The binder covers a largely helical surface of a MarR-type helix-turn-helix domain-containing protein, where arginines and lysines lie among aromatic, aliphatic and polar side chains. It is an antibody Fv, made of heavy and light variable domains. No design here has been made or assayed; all structures and binding outcomes are computed.

Target sequence: MTRLEIGVGSLKKAAAEFVKTAHALEKGATVRRREQLFFADMPTLLKTLTSERWRMVEHLKRNGPLSINALARQLGRNYKNVHGDVRRLMEIGLVERLEDGRIRVPYSSIIAELKMAA

Starting design: VH: QVQLVQSGAEVKKPGASVKVSCKASGYTFTNHVLNWVRQAPGQGLEWMGWIFAGDGQTNYAQKVQGRVTMTADTSTSTAYMDLRSLRSDDTAVYYCARFYDWDSPPDDPNGDVWGQGTTVTVSS VL: DIVMTQTPLSLSVTPGQPASISCKSSQSLEDDDTFIYFYWYLQKPGQPPQLLIYEVSNRFSGVPDRFSGSGSGTDFTLKISRVEAEDVGIYYCMQDSQDSSTFGQGTKVEIK

In silico complex, binder last:
Amino acid sequence: MTRLEIGVGSLKKAAAEFVKTAHALEKGATVRRREQLFFADMPTLLKTLTSERWRMVEHLKRNGPLSINALARQLGRNYKNVHGDVRRLMEIGLVERLEDGRIRVPYSSIIAELKMAA
Amino acid sequence: QVQLVQSGAEVKKPGASVKVSCKASGYTFTNHVLNWVRQAPGQGLEWMGWIFAGDGQTNYAQKVQGRVTMTADTSTSTAYMDLRSLRSDDTAVYYCARFYDWDSPPDDPNGDVWGQGTTVTVSS
Amino acid sequence: DIVMTQTPLSLSVTPGQPASISCKSSQSLEDDDTFIYFYWYLQKPGQPPQLLIYEVSNRFSGVPDRFSGSGSGTDFTLKISRVEAEDVGIYYCMQDSQDSSTFGQGTKVEIK
């Protein structure tokens, strides 16, 4: 199953982790697949992953796949606002659309980590 | 083909009400927002509000708040705009429209669709 | 409500020459989202409006490449690189935010 890692970090660190993974695969190691979502800084993360959007992700992970209409009704939220939030979450990869038009969170676990030590 | 077909022209007196219909076909009516836009003679476009047919949720322009009611009948895929307490400055062509939605396939000519318009004339 | 202000309100253009229409919103359309719900419409005489440009710069299906849109924040522009007789009509900008939609006053484009 697929794990998503959410954090704040530099492209250098992300690139270094990619190189380590590629090198291990070249040597025939079995590498656990990880998806990563990094933001440049904490303000950008918080602006993107608002409390309402995070509640949506949690609800959809527990109860999905759902249509956007069903999601809005279950959340008790304005459809147009839910529709816009879904667009943003799909754009950053937290939500995906299935061929039947329903949406889901495609990860078995989500880990948020903020490393602030030098 | 996505189509929005509106009811015919209406002539009304001040103080009356008008109910314009908009029959949708060619798409899943309950999955989309439908907008109402009017245009007075020689004037620009004025947005009046939207309805989401899936649950009947509406949002109205402040200028018409309190005088307009938008409804949807999912069994006939028909939206309605009811404007009450008509005045002469409500004389206009009334459009229903499904605006472009990011959810539409790219290059879909049906991504933005307007009805033919309904002329409402308010005169004594 | 967001007010959309177009300039000029009227434009008379020699066929084959460029045209440019400006639209300014009363507040930024770029708040917390990366998507800008800003559109250009053309209304030809006796017809309903038709979509030209969606989300600032994307040409709608069937729209010729002589039409282009640009802008950000509060300032948006529609350009027609070579105006043709079929481009005559009234051009409207429109914003379609989560709560409401508003149109500009319109810009009438004529051939002189």
């Amino acid at each position: 199953m697929t794990r998503l890692e959410i954090g704040v970090g530099s492209l250098k660190k992300a690139a270094a982790e990619f190189v380590k993974t590629a090198h291990a695969l070249e040597k025939g190691a079995t590498v656990r697949r990880r998806e990563q979502l990094f933001f440049a800084d904490m303000p950008t993360l918080l602006k993107t992953l608002t409390s309402e959007r995070w509640r949506m992700v949690e609800h959809l992970k527990r109860n999905g796949p759902l249509s956007i209409n069903a999601l809005a009704r279950q959340l008790g939220r304005n459809y147009k606002n839910v529709h816009g939030d879904v667009r943003r979450l799909m754009e950053i990869g937290l939500v995906e659309r299935l061929e039947d038009g329903r949406i889901r969170v495609p990860y078995s676990s989500i880990i948020a980590e903020l490393k602030m030590a030098a | 083909q996505v189509q929005l077909v509106q009811s015919g022209a209406e002539v009304k007196k001040p103080g009356a009400s008008v109910k314009v219909s908009c029959k949708a076909s060619g798409y899943t009516f309950t999955n989309h927002v439908l907008n109402w836009v009017r245009q007075a003679p020689g004037q620009g476009l004025e947005w009046m509000g939207w309805i989401f047919a899936g649950d009947g949720q509406t949002n109205y322009a402040q200028k018409v708040q309190g005088r307009v009611t938008m409804t949807a009948d999912t069994s006939t895929s028909t939206a309605y705009m009811d404007l009450r307490s008509l005045r002469s400055d409500d004389t206009a062509v009334y459009y229903c429209a499904r605006f472009y939605d990011w959810d539409s396939p790219p290059d879909d000519p049906n991504g933005d669709v307007w009805g033919q318009g309904t002329t409402v004339t308010v005169s004594s | 409500d967001i007010v959309m202000t177009q300039t000029p309100l009227s434009l008379s253009v020699t066929p084959g020459q460029p045209a440019s229409i400006s639209c300014k919103s009363s507040q930024s359309l770029e708040d917390d989202d990366t998507f800008i719900y800003f559109y250009w419409y053309l209304q030809k005489p006796g017809q309903p409006p038709q979509l030209l440009i969606y989300e600032v710069s994307n040409r709608f299906s069937g729209v010729p490449d002589r039409f282009s849109g640009s802008g950000s924040g509060t300032d948006f522009t529609l350009k027609i690189s070579r105006v043709e007789a079929e481009d005559v009509g009234i051009y409207y900008c429109m914003q379609d935010s989560q709560d409401s939609s508003t149109f500009g006053q319109g810009t009438k484009v004529e051939i002189k």

Numbering is sequential along each chain rather than by an antibody scheme. Binder residues are marked heavy or light, and unmarked residues belong to the target. Each step mutates the current lead, the best design up to that point.

At the start, heavy Val33 and heavy Phe52 rest against Tyr79, while heavy Trp102 lies across His83, Arg87 and Met90. Light Phe35 covers Arg87, Arg88 and Glu91, and acidic binder residues pair with Arg53, Lys80, Arg87 and Arg97.

## Step 1

With heavy Phe52→Ile + heavy Gly54→His + heavy Asp101→Glu, predicted binding falls sharply. In the starting design, heavy Phe52 in CDR-H2 contacts Asn69 and Tyr79, heavy Gly54 grazes Asn69 and Arg73, and heavy Asp101 in CDR-H3 hydrogen-bonds to His83. The variant cannot be placed reliably. Branching and added bulk may crowd CDR-H2, but no mutation can be singled out.

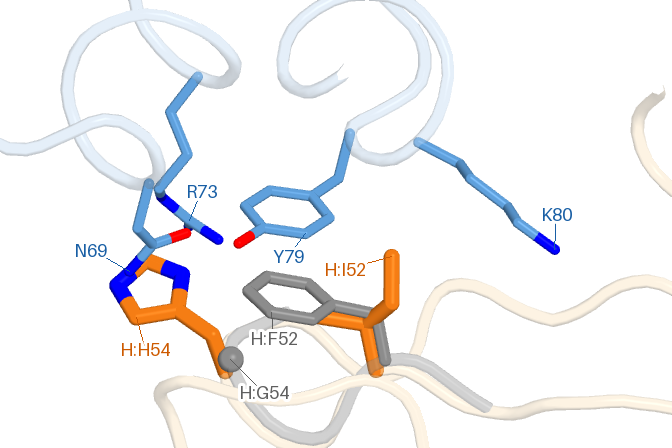
Heavy Phe52→Ile + heavy Gly54→His overlaid on the earlier pose near Asn69, Arg73 and Tyr79, with old side chains gray, new ones orange and target residues blue. Throughout, dashed lines are the polar contacts of just the one model drawn; only those that persist from model to model count as bonds in the text.

## Step 2

With heavy Phe52→Met alone, the binder is predicted to hold the target more firmly. Methionine touches Asn69 and Tyr79 just as the ring does, and its flexible chain may fit them more comfortably. The contacts themselves do not explain the gain, since heavy Gln57 loses a hydrogen bond to Asn78 and light Asp32 leaves Lys47. This variant becomes the current lead.

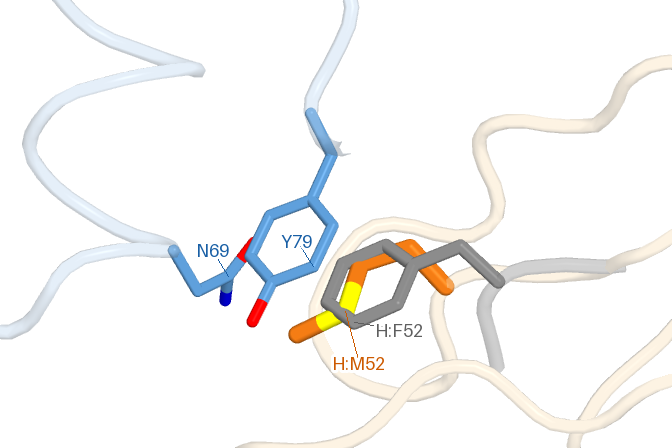
Heavy Phe52→Met beside Asn69 and Tyr79.

## Step 3

The sequence containing heavy Trp50→Gln + heavy Trp102→Ile + light Phe35→Trp is expected to bind far more loosely. In the current lead, heavy Trp50 lies against Asn78 and Lys80, heavy Trp102 spans His83, Val86, Arg87 and Met90, and light Phe35 meets Arg87, Arg88 and Glu91. No dependable complex emerges. Removing both indoles plausibly strips away much buried surface, which a larger ring in CDR-L1 seems unable to replace.

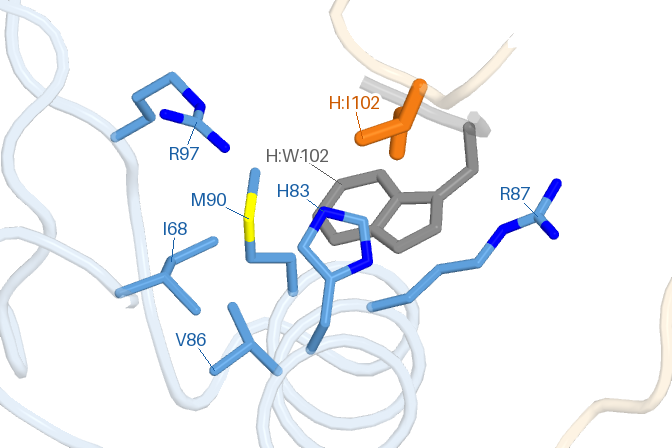
Heavy Trp102→Ile superimposed on the earlier pose, with His83, Val86, Arg87 and Met90.

## Step 4

Modelled binding after heavy Asp55→Phe + heavy Asp103→Pro + light Tyr37→Lys moves steeply downward. Heavy Phe55 keeps the existing contact with Arg73. Heavy Pro103, however, gives up a salt bridge to Arg97 and a hydrogen bond to His83, and heavy Trp102 also loses its bond to His83. Light Lys37 abandons the tyrosine's hydrogen bond and packing with Arg87. Removing acids while adding a positive charge probably suits this basic surface poorly.

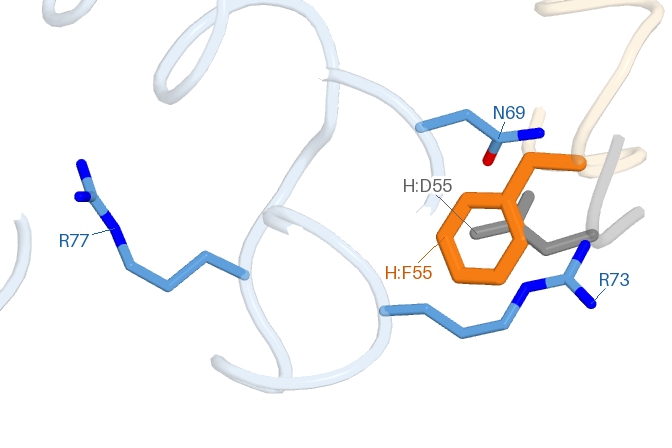
Heavy Asp55→Phe with Asn69, Arg73 and Arg77.

## Step 5

With heavy Asp101→Val + light Asp31→Glu + light Ser101→Phe, the predicted hold on the target is much weaker. The original residues engage it only modestly: heavy Asp101 rests on His83, light Asp31 has no lasting contact, and light Ser101 brushes Lys80. These contacts do not account for so large a loss, and the variant's position is uncertain. Altered loop shapes are one possibility.

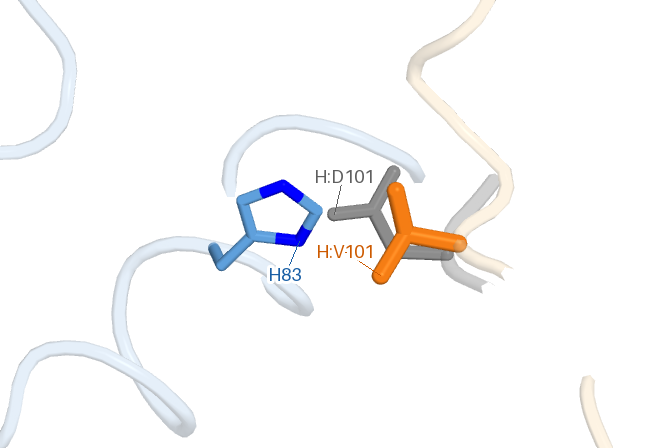
Heavy Asp101→Val next to His83.

## Step 6

The variant carrying light Tyr37→Asp + light Asp96→Trp + light Asp99→Glu is computed to bind much more loosely. In the current lead, light Tyr37 engages Arg87, while in CDR-L3 light Asp96 forms a salt bridge with Lys80 and light Asp99 hydrogen-bonds to Asn78. The new contacts cannot be assigned, but tryptophan has no charge to offer Lys80 and may be too large for the site.

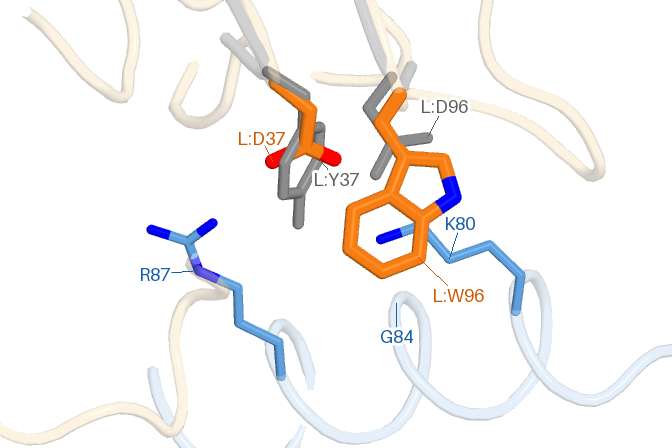
Light Tyr37→Asp + light Asp96→Trp with Lys80, Gly84 and Arg87.

## Step 7

After heavy Met52→Gly + light Phe35→Val + light Asp99→Asn, computed binding drops far below that of the current lead. Glycine removes the side chain lying against Asn69 and Tyr79, valine shrinks the one covering Arg87, Arg88 and Glu91, and asparagine neutralizes a partner of Asn78. Lost packing on both chains is a reasonable explanation, although there is no trustworthy structure to confirm it.

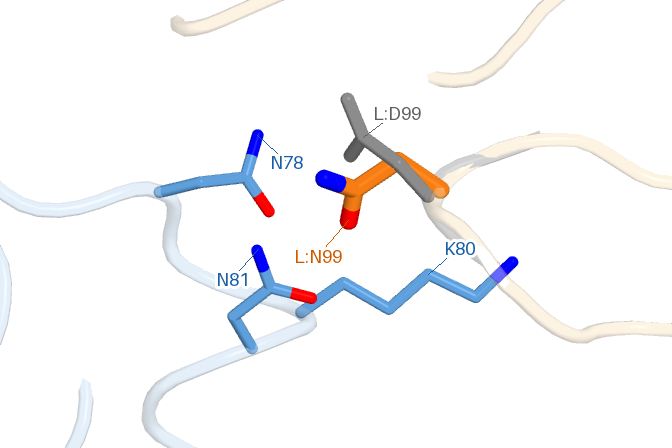
Light Asp99→Asn near Asn78, Lys80 and Asn81.

## Step 8

With heavy Gly54→Leu + light Asp31→Trp + light Thr34→Glu, the binder is expected to hold the target less firmly. All of these positions go from little or no contact to direct engagement. Heavy Leu54 meets Asn69, light Trp31 reaches Gly84 and Asp85, and light Glu34 forms a salt bridge with Arg88. That glutamate also sits close to Glu91, and heavy Trp50 and heavy Gln57 lose their packing against Asn78. Charge repulsion and the looser fit at Asn78 may outweigh the additions.

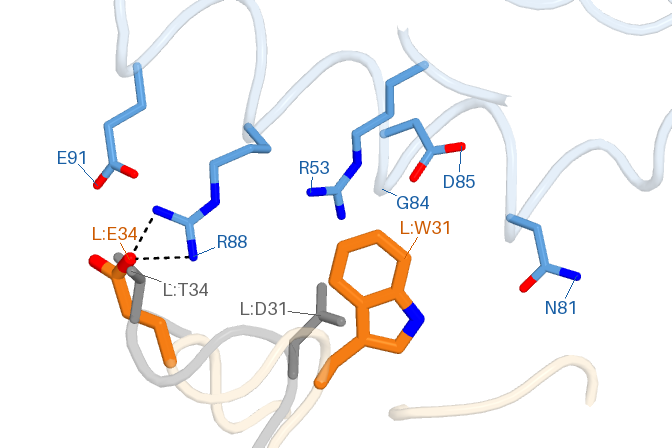
Light Asp31→Trp + light Thr34→Glu with Gly84, Asp85, Arg88 and Glu91.

## Step 9

The sequence containing heavy Val33→Leu is predicted to bind about as tightly as the current lead. The longer CDR-H1 side chain keeps its contact with Tyr79 and extends to Lys80. There appears to be room for leucine, but the extra reach brings no clear benefit, and the variant is not carried forward.

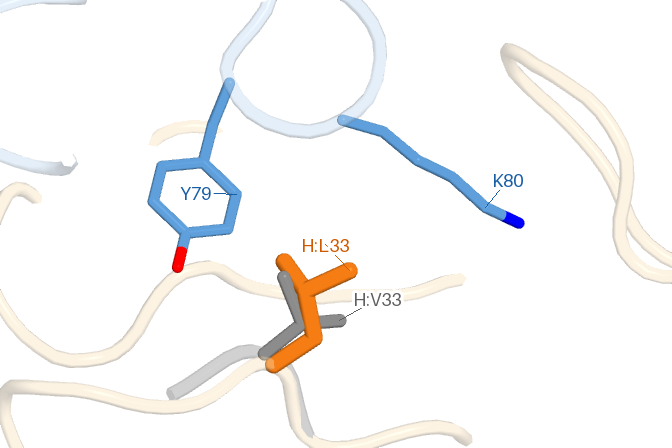
Heavy Val33→Leu beside Tyr79 and Lys80.

## Step 10

Following heavy Gln57→Glu + heavy Trp102→Phe + light Tyr37→Phe, modelled binding declines severely. Each mutation looks conservative, yet each removes a hydrogen-bond donor. In the current lead, heavy Gln57 bonds to the backbone of Arg77 and Tyr79, heavy Trp102 to His83, and light Tyr37 to Arg87. The variant finds no convincing placement, which suggests that similar shape is not enough at one or more of these sites.

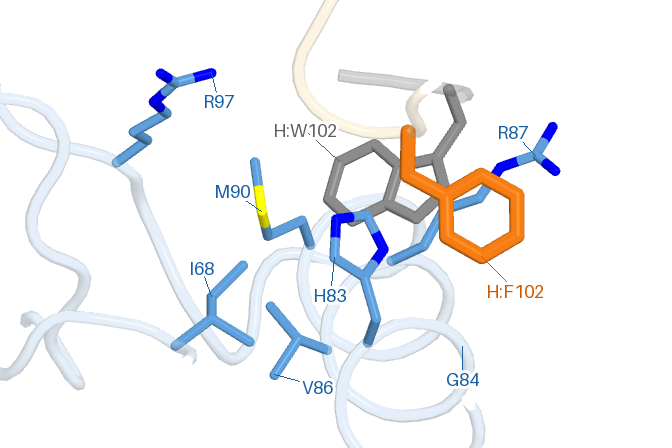
Heavy Trp102→Phe among Ile68, His83, Val86, Arg87 and Met90.

## Step 11

With light Tyr37→Asp alone, the binder's predicted grip weakens. Tyrosine both lies against Arg87 and hydrogen-bonds to it, whereas aspartate hardly reaches it. Light Asp32 regains contact with Lys47, evidently without making up the difference. A complementary charge seems of little use on so short a side chain here. The loss is smaller than in step 6, implying that the CDR-L3 mutations add to the harm there.

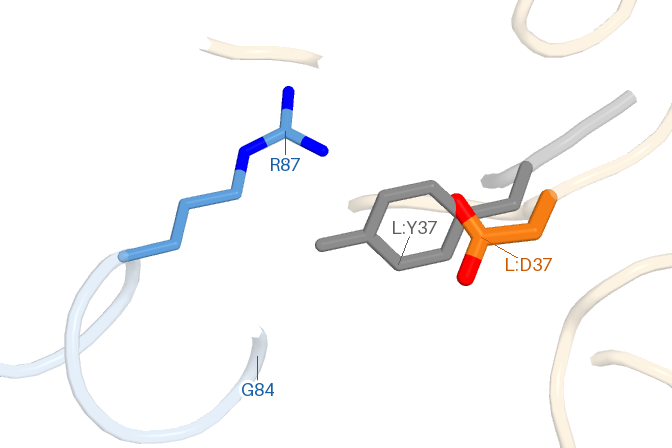
Light Tyr37→Asp with Gly84 and Arg87.

## Step 12

The single mutant heavy Trp102→Gln is computed to bind far more loosely. Tryptophan hydrogen-bonds to His83 while covering that residue, Val86, Arg87 and Met90. Glutamine could also donate a hydrogen bond, but it lacks the broad nonpolar face, and its complex cannot be modelled with confidence. This isolates heavy Trp102 as a key residue, whose replacement may suffice to explain steps 3 and 10.

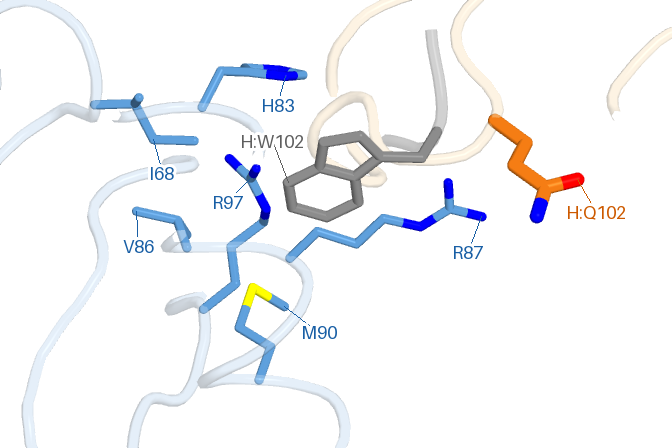
Heavy Trp102→Gln laid over the earlier pose, with His83, Val86, Arg87 and Met90.

## Step 13

Predicted binding after heavy Ala53→Pro + heavy Asp55→Asn + heavy Asp101→Ser moves upward. Heavy Asn55 retains the contact with Arg73, and now also rests on Asn69 and hydrogen-bonds to its backbone. Heavy Ser101 hydrogen-bonds to His83, which the aspartate only touches. Heavy Pro53 makes no lasting contact but may stiffen CDR-H2.

Nearby, heavy Trp50 gains contact with Tyr79, heavy Gln57 loses its packing against Asn78, and heavy Asp103 exchanges its Arg97 salt bridge for a backbone hydrogen bond. Well-placed neutral groups may serve better than acids at these sites, though the contributions cannot be separated. All three mutations enter the current lead, alongside heavy Met52.

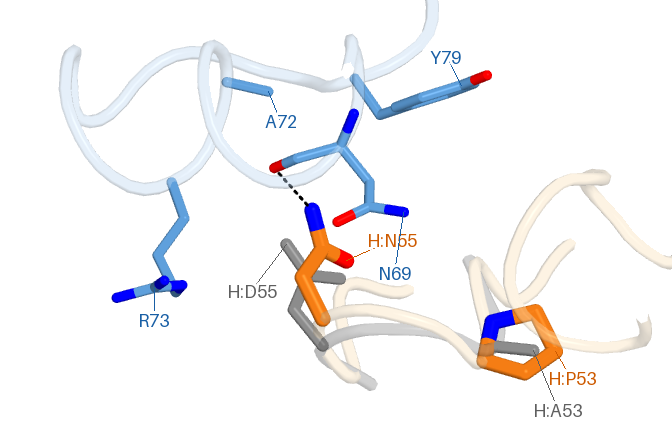
Heavy Asp55→Asn + heavy Ala53→Pro near Asn69, Ala72, Arg73 and Tyr79.

## Step 14

With heavy Trp102→Val + light Asp96→Glu + light Ser100→Ile, the binder is expected to hold the target much less firmly. Heavy Trp102 in the current lead reaches Ile68 as well as its earlier partners, a span that valine is too small to cover. Light Asp96 pairs with Lys80, which light Ser100 only skims. The variant's binding mode is unresolved. Given step 12, losing the tryptophan is the likeliest cause, leaving the light-chain effects unknown.

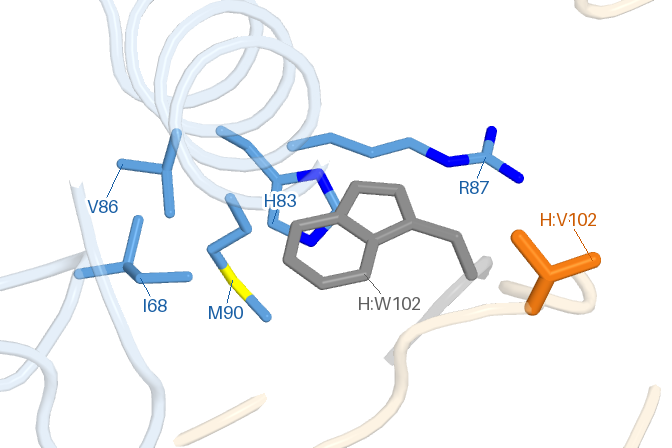
Heavy Trp102→Val overlaid on the earlier pose, with Ile68, His83, Val86, Arg87 and Met90.

## Step 15

The sequence containing heavy Val33→Leu + heavy Gly111→Ala + light Gln98→Val is predicted to bind more tightly. Heavy Leu33 again touches both Tyr79 and Lys80. Light Val98 settles against Lys80 and Asn81, where glutamine only grazes the lysine, and heavy Ala111 has no stable target contact. Elsewhere, light Thr34 gains a hydrogen bond to Glu91, heavy Gln57 returns to Asn78 and light Asp32 to Lys47, while heavy Trp50 leaves Tyr79.

Nonpolar packing along the Lys80 side chain may underlie the gain. Because heavy Leu33 alone is neutral in step 9, the benefit probably depends on the accompanying mutations or the changed background. The variant becomes the current lead.

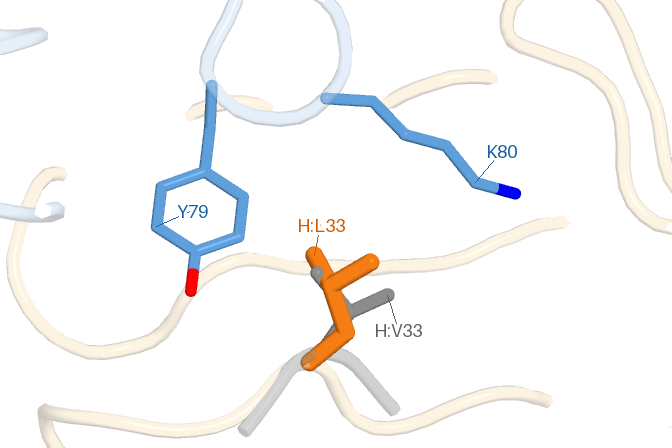
Heavy Val33→Leu with Tyr79 and Lys80.

## Step 16

After heavy Met52→Pro + heavy Ser101→Asp + light Phe35→Arg, modelled binding moves sharply downward. Proline replaces the side chain contacting Asn69 and Tyr79 and may distort CDR-H2. Aspartate, tolerated in earlier leads, displaces the serine bonded to His83. Arginine brings a positive charge where phenylalanine covers Arg87 and Glu91, and Arg87 could repel it. Without a reliable complex, these explanations remain tentative.

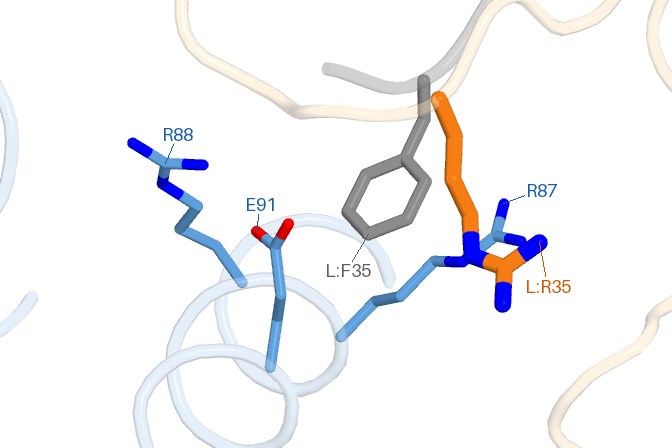
Light Phe35→Arg superimposed on the earlier pose, near Arg87, Arg88 and Glu91.

## Final design

The best design is that of step 15, carrying heavy Val33→Leu + heavy Phe52→Met + heavy Ala53→Pro + heavy Asp55→Asn + heavy Asp101→Ser + heavy Gly111→Ala + light Gln98→Val. Its predicted binding is far better than that of the starting design, and its interface is modelled with moderate confidence.

Final sequence: VH: QVQLVQSGAEVKKPGASVKVSCKASGYTFTNHLLNWVRQAPGQGLEWMGWIMPGNGQTNYAQKVQGRVTMTADTSTSTAYMDLRSLRSDDTAVYYCARFYSWDSPPDDPNADVWGQGTTVTVSS VL: DIVMTQTPLSLSVTPGQPASISCKSSQSLEDDDTFIYFYWYLQKPGQPPQLLIYEVSNRFSGVPDRFSGSGSGTDFTLKISRVEAEDVGIYYCMQDSVDSSTFGQGTKVEIK

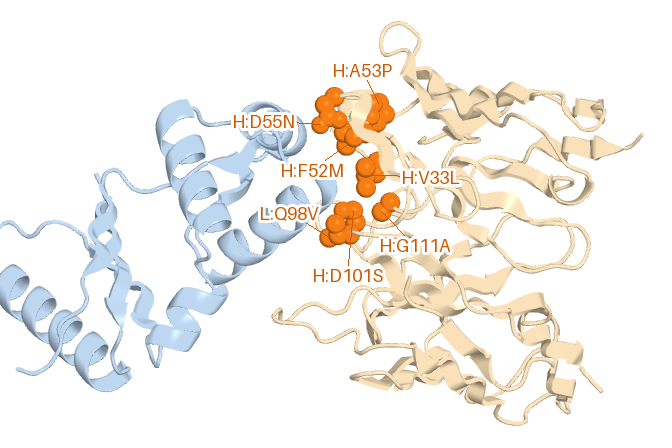
The whole final complex, with the target pale blue, the binder pale orange and side chains that differ from the start as orange spheres.

The predictions favor, above all, tryptophan at heavy 102, covering Ile68, Val86, Arg87 and Met90 and hydrogen-bonding to His83. Single mutations also support tyrosine over aspartate at light 37, against Arg87, and methionine over phenylalanine at heavy 52, against Asn69 and Tyr79.

On the weaker evidence of combined mutations, they favor neutral hydrogen-bonding residues at heavy 55, 57 and 101, aromatic rings at heavy 50 and light 35, and aliphatic side chains beside Lys80 at heavy 33 and light 98. Light Asp33, light Glu55 and light Asp96 retain their salt bridges to Arg53, Arg87 and Lys80, respectively, although none is varied alone, and heavy Asp103 bonds to His83 and Arg97.

The predictions argue against replacing heavy Trp102 or shortening the side chains that cover Arg87. More tentatively, they disfavor positive charge near Arg87, an acid beside Glu91, and glycine or proline at heavy 52.